A histidine on one helix of the target, a DUF892 family protein from Sporomusaceae, sits beside a loop rich in arginine and hydrophobic side chains. Our 67-residue minibinder lays its N-terminus there, with its first two helices covering most of the site. All structures and binding changes here are computed predictions, not experimental observations.

Target: MTVLDKMNFQTSQVFHSMFDKETPNYLEAASLFAIIAQGRHTAAVLSVLYNQARDPGLRKLIKQAIEDQNRPLIERCEKLLQDGGGKLPRFRLSPRELKSESGEYPPEVTLTDEEILISLASMAKAAQMAILGAMQQCYQPNMARVFHDALDSGLDFGYRLMQYALDRGMLPHLEKIEH

Starting binder: DDDPAFMLENLARPLLEYNDVDDDDDDERKRILSMAVRIFLAVMLQQGELSPEEVKELAKKAEKELQ

Here is the predicted structure of the unmutated complex.
């Protein structure tokens, strides 16, 4: 066995390791696709909630959900999927421009700030659970890091929502958490 | 992918699950479902998928069915 034969064998093993690490398997690709698809629906919803919300503190939290939580997660998942050779999901729904003032909606589809907060909190919890599920199905370190970072950021955001609700006396969800 | 029924279900499910709605509390369940429908219709309006008139009609229809 020549030195050249050993080098070729080691190169082949490194090459296989690189492919295994960078190519998502079927379950990982499906998880990325699902997170991207859900994230696009979430983006459309969050823009509506932002444009209806009245309280500046609530509008700030919704904007943080859009800009610091949902958008970065989608972008990182899209990059992972594209780098692995996958196609991005096609969507007809898109977020709309965030208005500097609360927009007009027919009264029949207007929500109160309390209803908006309840919706935002429920969506945040659902997103956290979905990210955790995707992370537990991950075998590649780069994907696991994306989900870990997203989960960590999402839990911190959930804490800020709870503090906002307590500070404003908006506690219908929290009233059932005693002691 | 972008099935409207799928979006509505994904709005309603977390609301029901994370707000401790008893199966026996029909009024609270109706209130939560009403929130999900209103968000959904507002999204469809904002996307240009429904007109303001269509939104009003569907909102009234959904309210009647939730009673």
């Amino acid at each position: 066995m020549t030195v050249l034969d050993k080098m070729n064998f080691q190169t082949s093993q490194v090459f296989h390791s690189m492919f295994d690490k960078e190519t998502p398997n079927y379950l990982e690709a499906a998880s990325l696709f699902a997170i991207i698809a859900q994230g696009r629906h979430t983006a459309a919803v969050l823009s509506v909630l932002y444009n209806q919300a009245r309280d500046p503190g609530l509008r700030k939290l919704i904007k943080q959900a859009i800009e610091d939580q949902n958008r970065p997660l989608i972008e990182r998942c899209e990059k992972l999927l594209q780098d692995g050779g996958g196609k991005l999901p096609r969507f007809r729904l898109s977020p709309r421009e965030l208005k500097s003032e609360s927009g007009e909606y027919p009264p029949e589809v207007t929500l109160t700030d309390e209803e908006i907060l309840i919706s935002l909190a429920s969506m945040a919890k659902a997103a956290q659970m979905a990210i955790l599920g995707a992370m537990q199905q991950c075998y590649q370190p780069n994907m696991a890091r994306v989900f870990h970072d997203a989960l960590d950021s999402g839990l911190d955001f959930g804490y800020r929502l709870m503090q906002y609700a307590l500070d404003r006396g908006m506690l219908p969800h929290l009233e059932k958490i005693e002691h | 992918d972008d099935d409207p029924a799928f979006m509505l279900e994904n709005l309603a499910r977390p609301l029901l699950e994370y707000n401790d709605v008893d199966d026996d509390d029909d009024d609270e369940r109706k209130r939560i479902l009403s929130m999900a429908v209103r968000i959904f219709l507002a999204v469809m309006l904002q996307q240009g998928e429904l007109s303001p008139e269509e939104v009003k009609e569907l909102a009234k229809k959904a309210e009647k069915e939730l009673q």

Edited positions always belong to the binder, and the partners they contact belong to the target.

## Mutant 1: D3E

D3, at the start of helix 1, makes no lasting contact with the target. We look at D3E, and the predicted call is enhanced binding. The glutamate hydrogen-bonds to target H41 and the backbone of R92 and L93, and rests against F91. The extra methylene probably brings the carboxylate within reach of these partners. This mutant becomes the current lead.

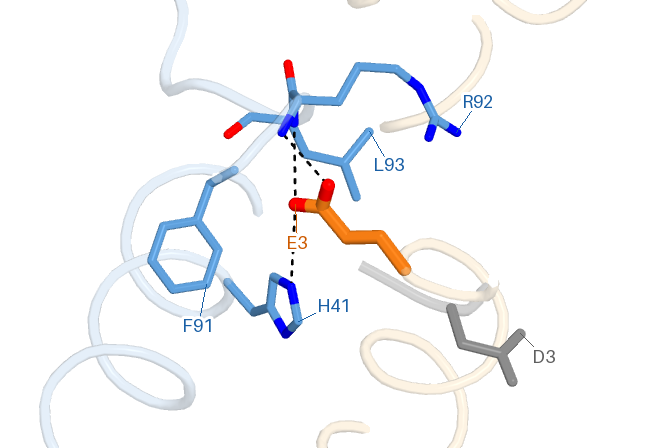
D3E beside target H41, F91, R92 and L93, with the old side chain gray, the new one orange and target residues blue. The close-ups each come from a single predicted structure, whose polar contacts are dashed; the description keeps to bonds found in a majority of the models.

## Mutant 2: E3Y+R38W+Q46N

E3 holds that network. On helix 2, R38 forms a salt bridge with target E115, while Q46 contacts V48, R96 and Y105. This mutant is modelled to bind far more weakly than the current lead. Y3 loses the glutamate's hydrogen bonds, W38 loses the salt bridge, and N46 no longer reaches V48. Aromatic bulk seems a poor substitute for the charged groups, though the edits cannot be separated.

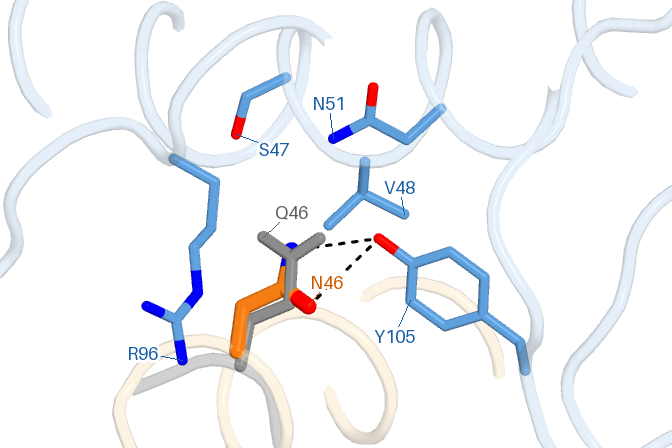
Q46N with target V48, R96 and Y105.

## Mutant 3: Y18F

Y18, late in helix 1, lies against target K125 and A126. Swapping in phenylalanine should leave an about equally good binder. The ring keeps both contacts, so the hydroxyl appears dispensable. The lead is unchanged.

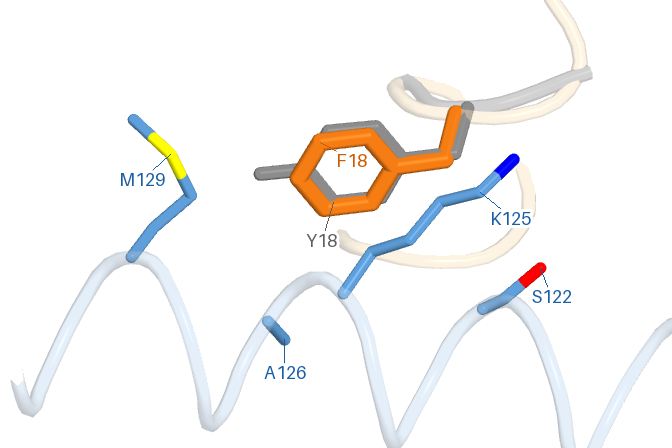
Y18F with target S122, K125, A126 and M129.

## Mutant 4: E3L+Q47K+K56E

Besides E3, this changes Q47, which touches target L93 and hydrogen-bonds to the S94 backbone, and K56, on helix 3 against E108. The variant is predicted to lose affinity. The pose shifts, L3 touches only H41, K47 has no stable partner, and E56 puts like charge near E108. Any of these could contribute.

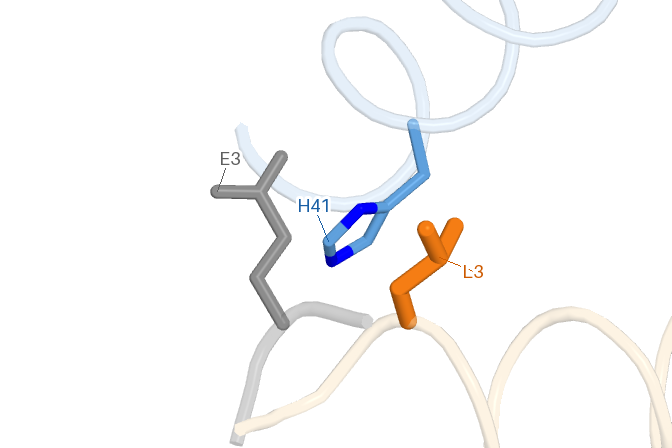
E3L near target H41, with the old binder superposed on the new pose.

## Mutant 5: V43I

V43, on helix 2, nestles against target A44, V45 and V48. Here V43I is predicted to be detrimental. Isoleucine has the same partners, so its contacts alone don't explain the result. E3 and L15 lose some of theirs, however, suggesting that extra bulk in a snug spot nudges the binder.

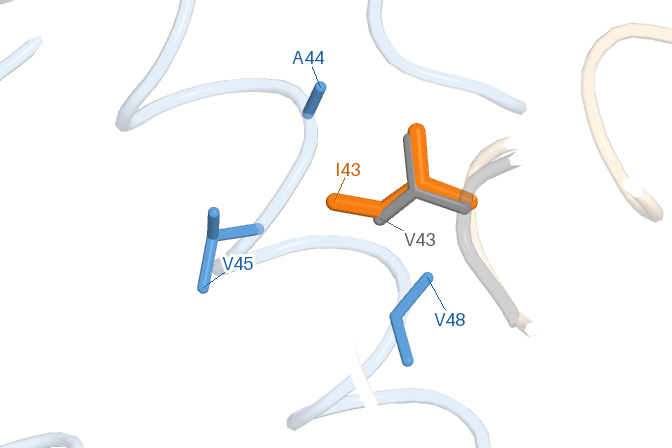
V43I against target A44, V45 and V48.

## Mutant 6: M7L+P14I+Q46A

On helix 1, M7 touches target H41 and L93, and P14 touches S122 and A126. Q46 lies against V48 and R96 and hydrogen-bonds to Y105. The computed verdict is enhanced binding. L7 keeps its partners, I14 adds M123, and A46 retains only R96, while Y18 now also reaches S122 and M129. Replacing a mid-helix proline with a larger hydrophobe plausibly helps both helix and packing, but no edit is isolated. All three are carried forward as the current lead.

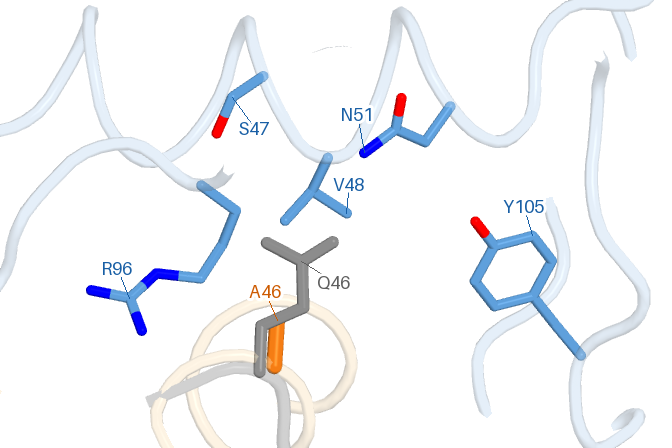
Q46A with target V48, R96 and Y105.

## Mutant 7: Y18E

Y18 now spans target S122, K125, A126 and M129. With Y18E, modelled binding is about as strong as the current lead's. Glutamate gives up A126 and M129 but forms a salt bridge with K125, apparently an even trade. The lead keeps its tyrosine.

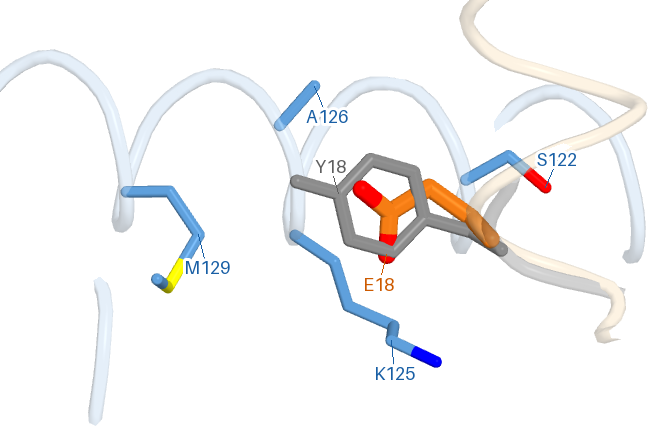
Y18E with target S122, K125, A126 and M129.

## Mutant 8: E3M+L41F+K56Y

E3 ties into target H41 and the neighbouring loop, binder L41 only grazes E108 and V109, and K56 rests on E108. These swaps are expected to leave a weaker binder. F41 and Y56 change little in contacts, while M3 touches H41 and F91 without hydrogen bonds. Losing the carboxylate is the likeliest cause.

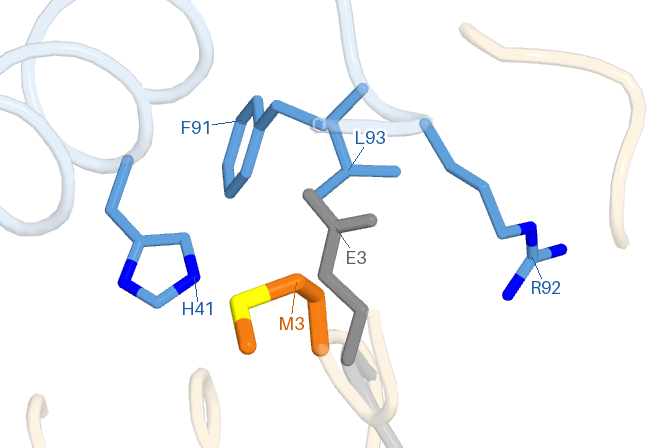
E3M with target H41, F91, R92 and L93.

## Mutant 9: E3D+L11Y+L15Q

This returns E3 to aspartate and alters two helix 1 leucines: L11, which brushes target V45, and L15, against S119. The variant is predicted to lose a great deal of affinity. Y11 contacts H41, V45 and M123 and hydrogen-bonds to S119, and Q15 hydrogen-bonds to S122, but D3 is again disengaged. Mutant 1 suggests the shorter acid explains part of the loss; the other edits may add to it.

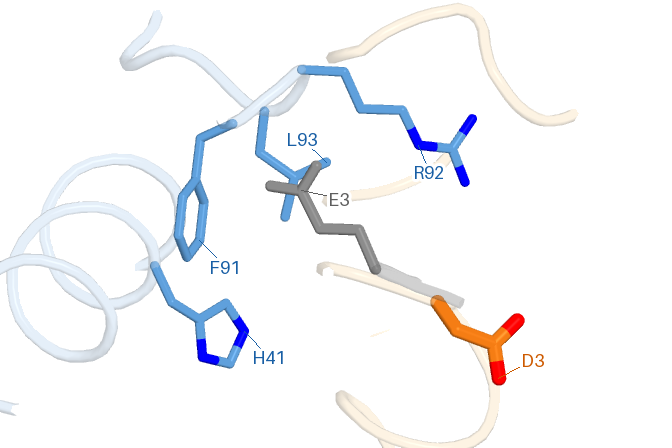
E3D with target H41, F91, R92 and L93.

## Mutant 10: Q47N

Q47, on helix 2, touches target L93 and hydrogen-bonds to R96 and the S94 backbone. Q47N is predicted to be roughly neutral. Asparagine preserves these interactions and adds a bond to the S94 side chain, so either amide seems to serve. The lead stands.

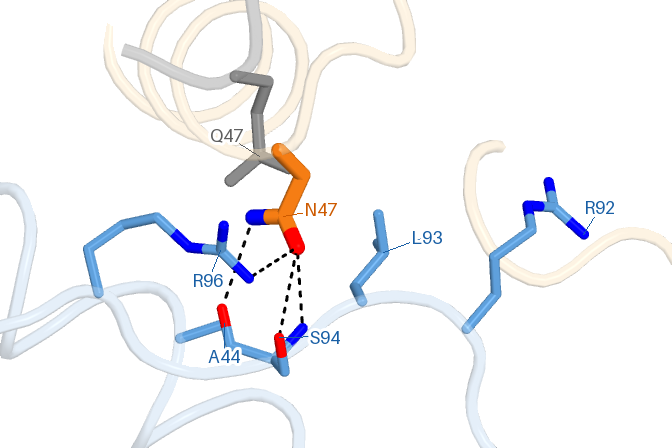
Q47N with target L93, S94 and R96.

## Mutant 11: P4A+F6V+L15I

Along helix 1, P4 touches target R92, F6 touches H41, and L15 touches S119. The predicted call is essentially no change in binding. V6 still meets H41, while A4 and I15 make only glancing contact. These side chains probably contribute modestly, and the edits are not kept.

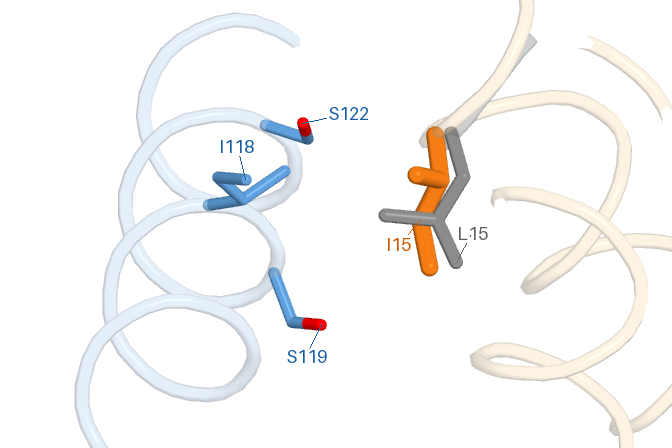
L15I near target I118, S119 and S122.

## Mutant 12: Y18I+L45F+A59E

Y18 covers the patch around target K125, L45 on helix 2 meets P106, and A59 on helix 3 meets E108. This mutant is computed to bind about as strongly as the current lead, which stays. I18 loses M129, F45 adds Y105, and E59 remains against E108. These peripheral positions look tolerant, although opposing effects could cancel.

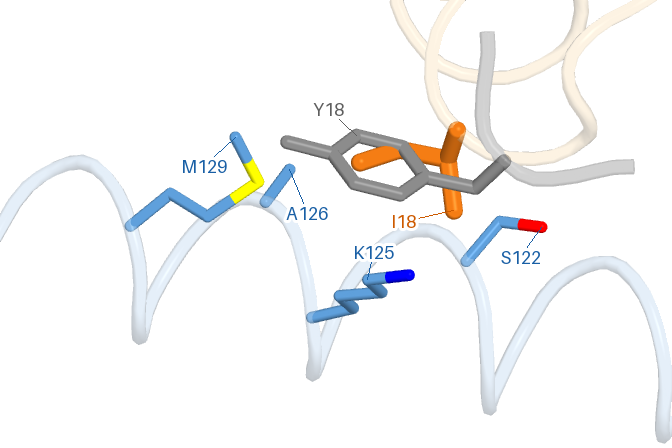
Y18I with target S122, K125, A126 and M129.

## Mutant 13: L11M+R38L+Q47H

L11 skims target V45, R38 bonds to E115 and the T110 backbone, and Q47 bonds to R96 and the S94 backbone. The swaps should leave a weaker binder. M11 reaches V45 and M123, but L38 touches only L111, and H47 loses the hydrogen bond to R96. As in mutant 2, the missing salt bridge is a reasonable suspect.

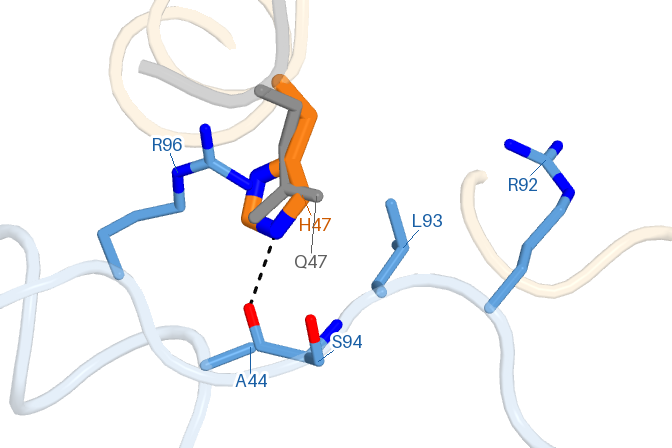
Q47H with target L93, S94 and R96.

## Mutant 14: A46Y+E49Y+K56Y

A46 touches target R96, E49 in the loop after helix 2 forms a salt bridge with R92, and K56 rests on E108. The variant is predicted to lose affinity sharply. Y46 contacts V48, R96 and Y105, Y49 trades the salt bridge for a hydrogen bond and contact with L93, and Y56 stays on E108. Lost charge pairing or crowding at position 46 may be responsible, but the contacts don't settle it.

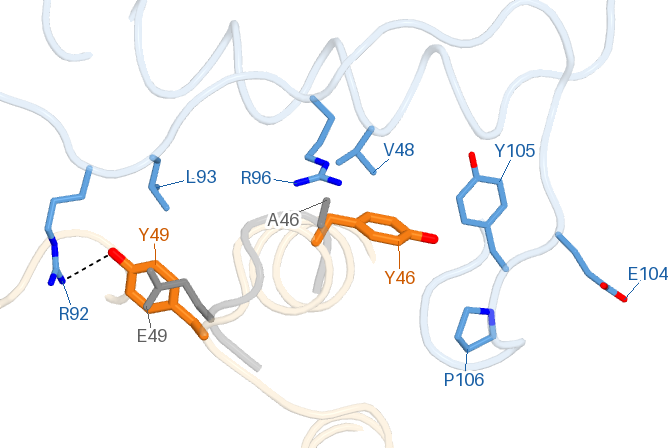
A46Y and E49Y with target V48, R92, L93, R96 and Y105.

## Mutant 15: E3L+L11I+V43F

E3 binds target H41 and the adjacent loop, L11 lightly touches V45, and V43 sits against A44, V45 and V48. Together, the edits are predicted to be detrimental. I11 meets V45, but L3 disengages, and F43 leaves V45 and extends toward L93, S94 and R96. Binder Q47 loses its S94 bond and E49 its salt bridge, so the ring may disturb that loop, compounding the loss of E3.

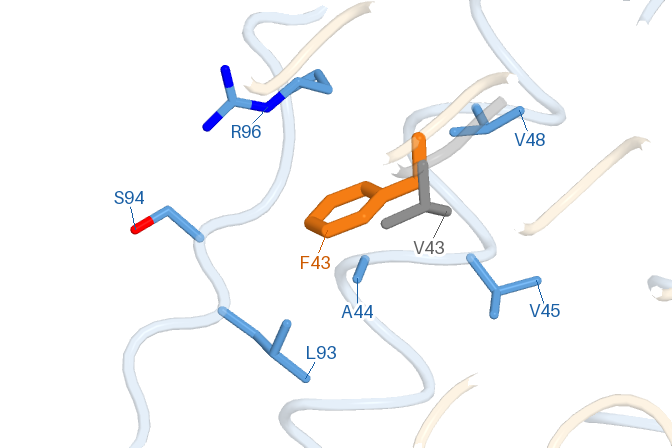
V43F with target A44, V45, V48, L93, S94 and R96.

## What the target wants

The best design is mutant 6, carrying D3E+M7L+P14I+Q46A. It is predicted to bind far better than the starting binder, with a confidently modelled interface.

Its sequence: DDEPAFLLENLARILLEYNDVDDDDDDERKRILSMAVRIFLAVMLAQGELSPEEVKELAKKAEKELQ

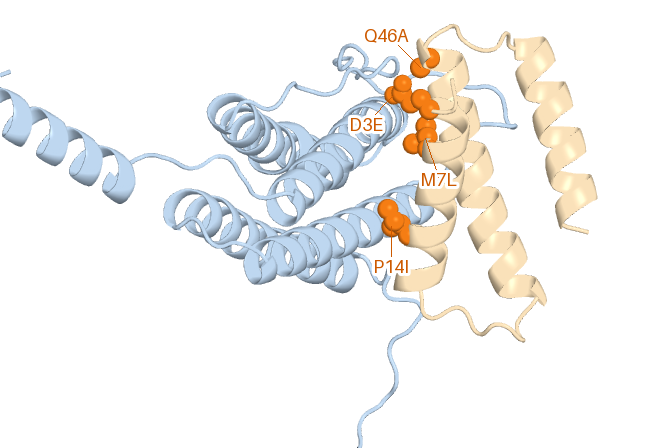
The final complex, with the target pale blue, the binder pale orange and side chains that differ from the start as orange spheres.

The predictions most clearly favor glutamate at binder position 3, long and polar enough to bridge target H41 and the R92–L93 backbone. Aspartate falls short, and every mutant with a hydrophobic or aromatic residue there fares worse. They also favor compact valine at 43, against target A44, V45 and V48, where even isoleucine seems too much.

Leucine at 7, isoleucine at 14 against target M123, and alanine at 46 are favored as a set. Arginine at 38 facing target E115 and glutamate at 49 facing R92 look worth keeping, though neither was tested alone. Position 47 accepts either amide, and position 18 tolerates aromatic, aliphatic or acidic side chains.

The predictions argue against trading paired charges for hydrophobic bulk or enlarging side chains that already fit. Extra contacts alone do not ensure better modelled binding.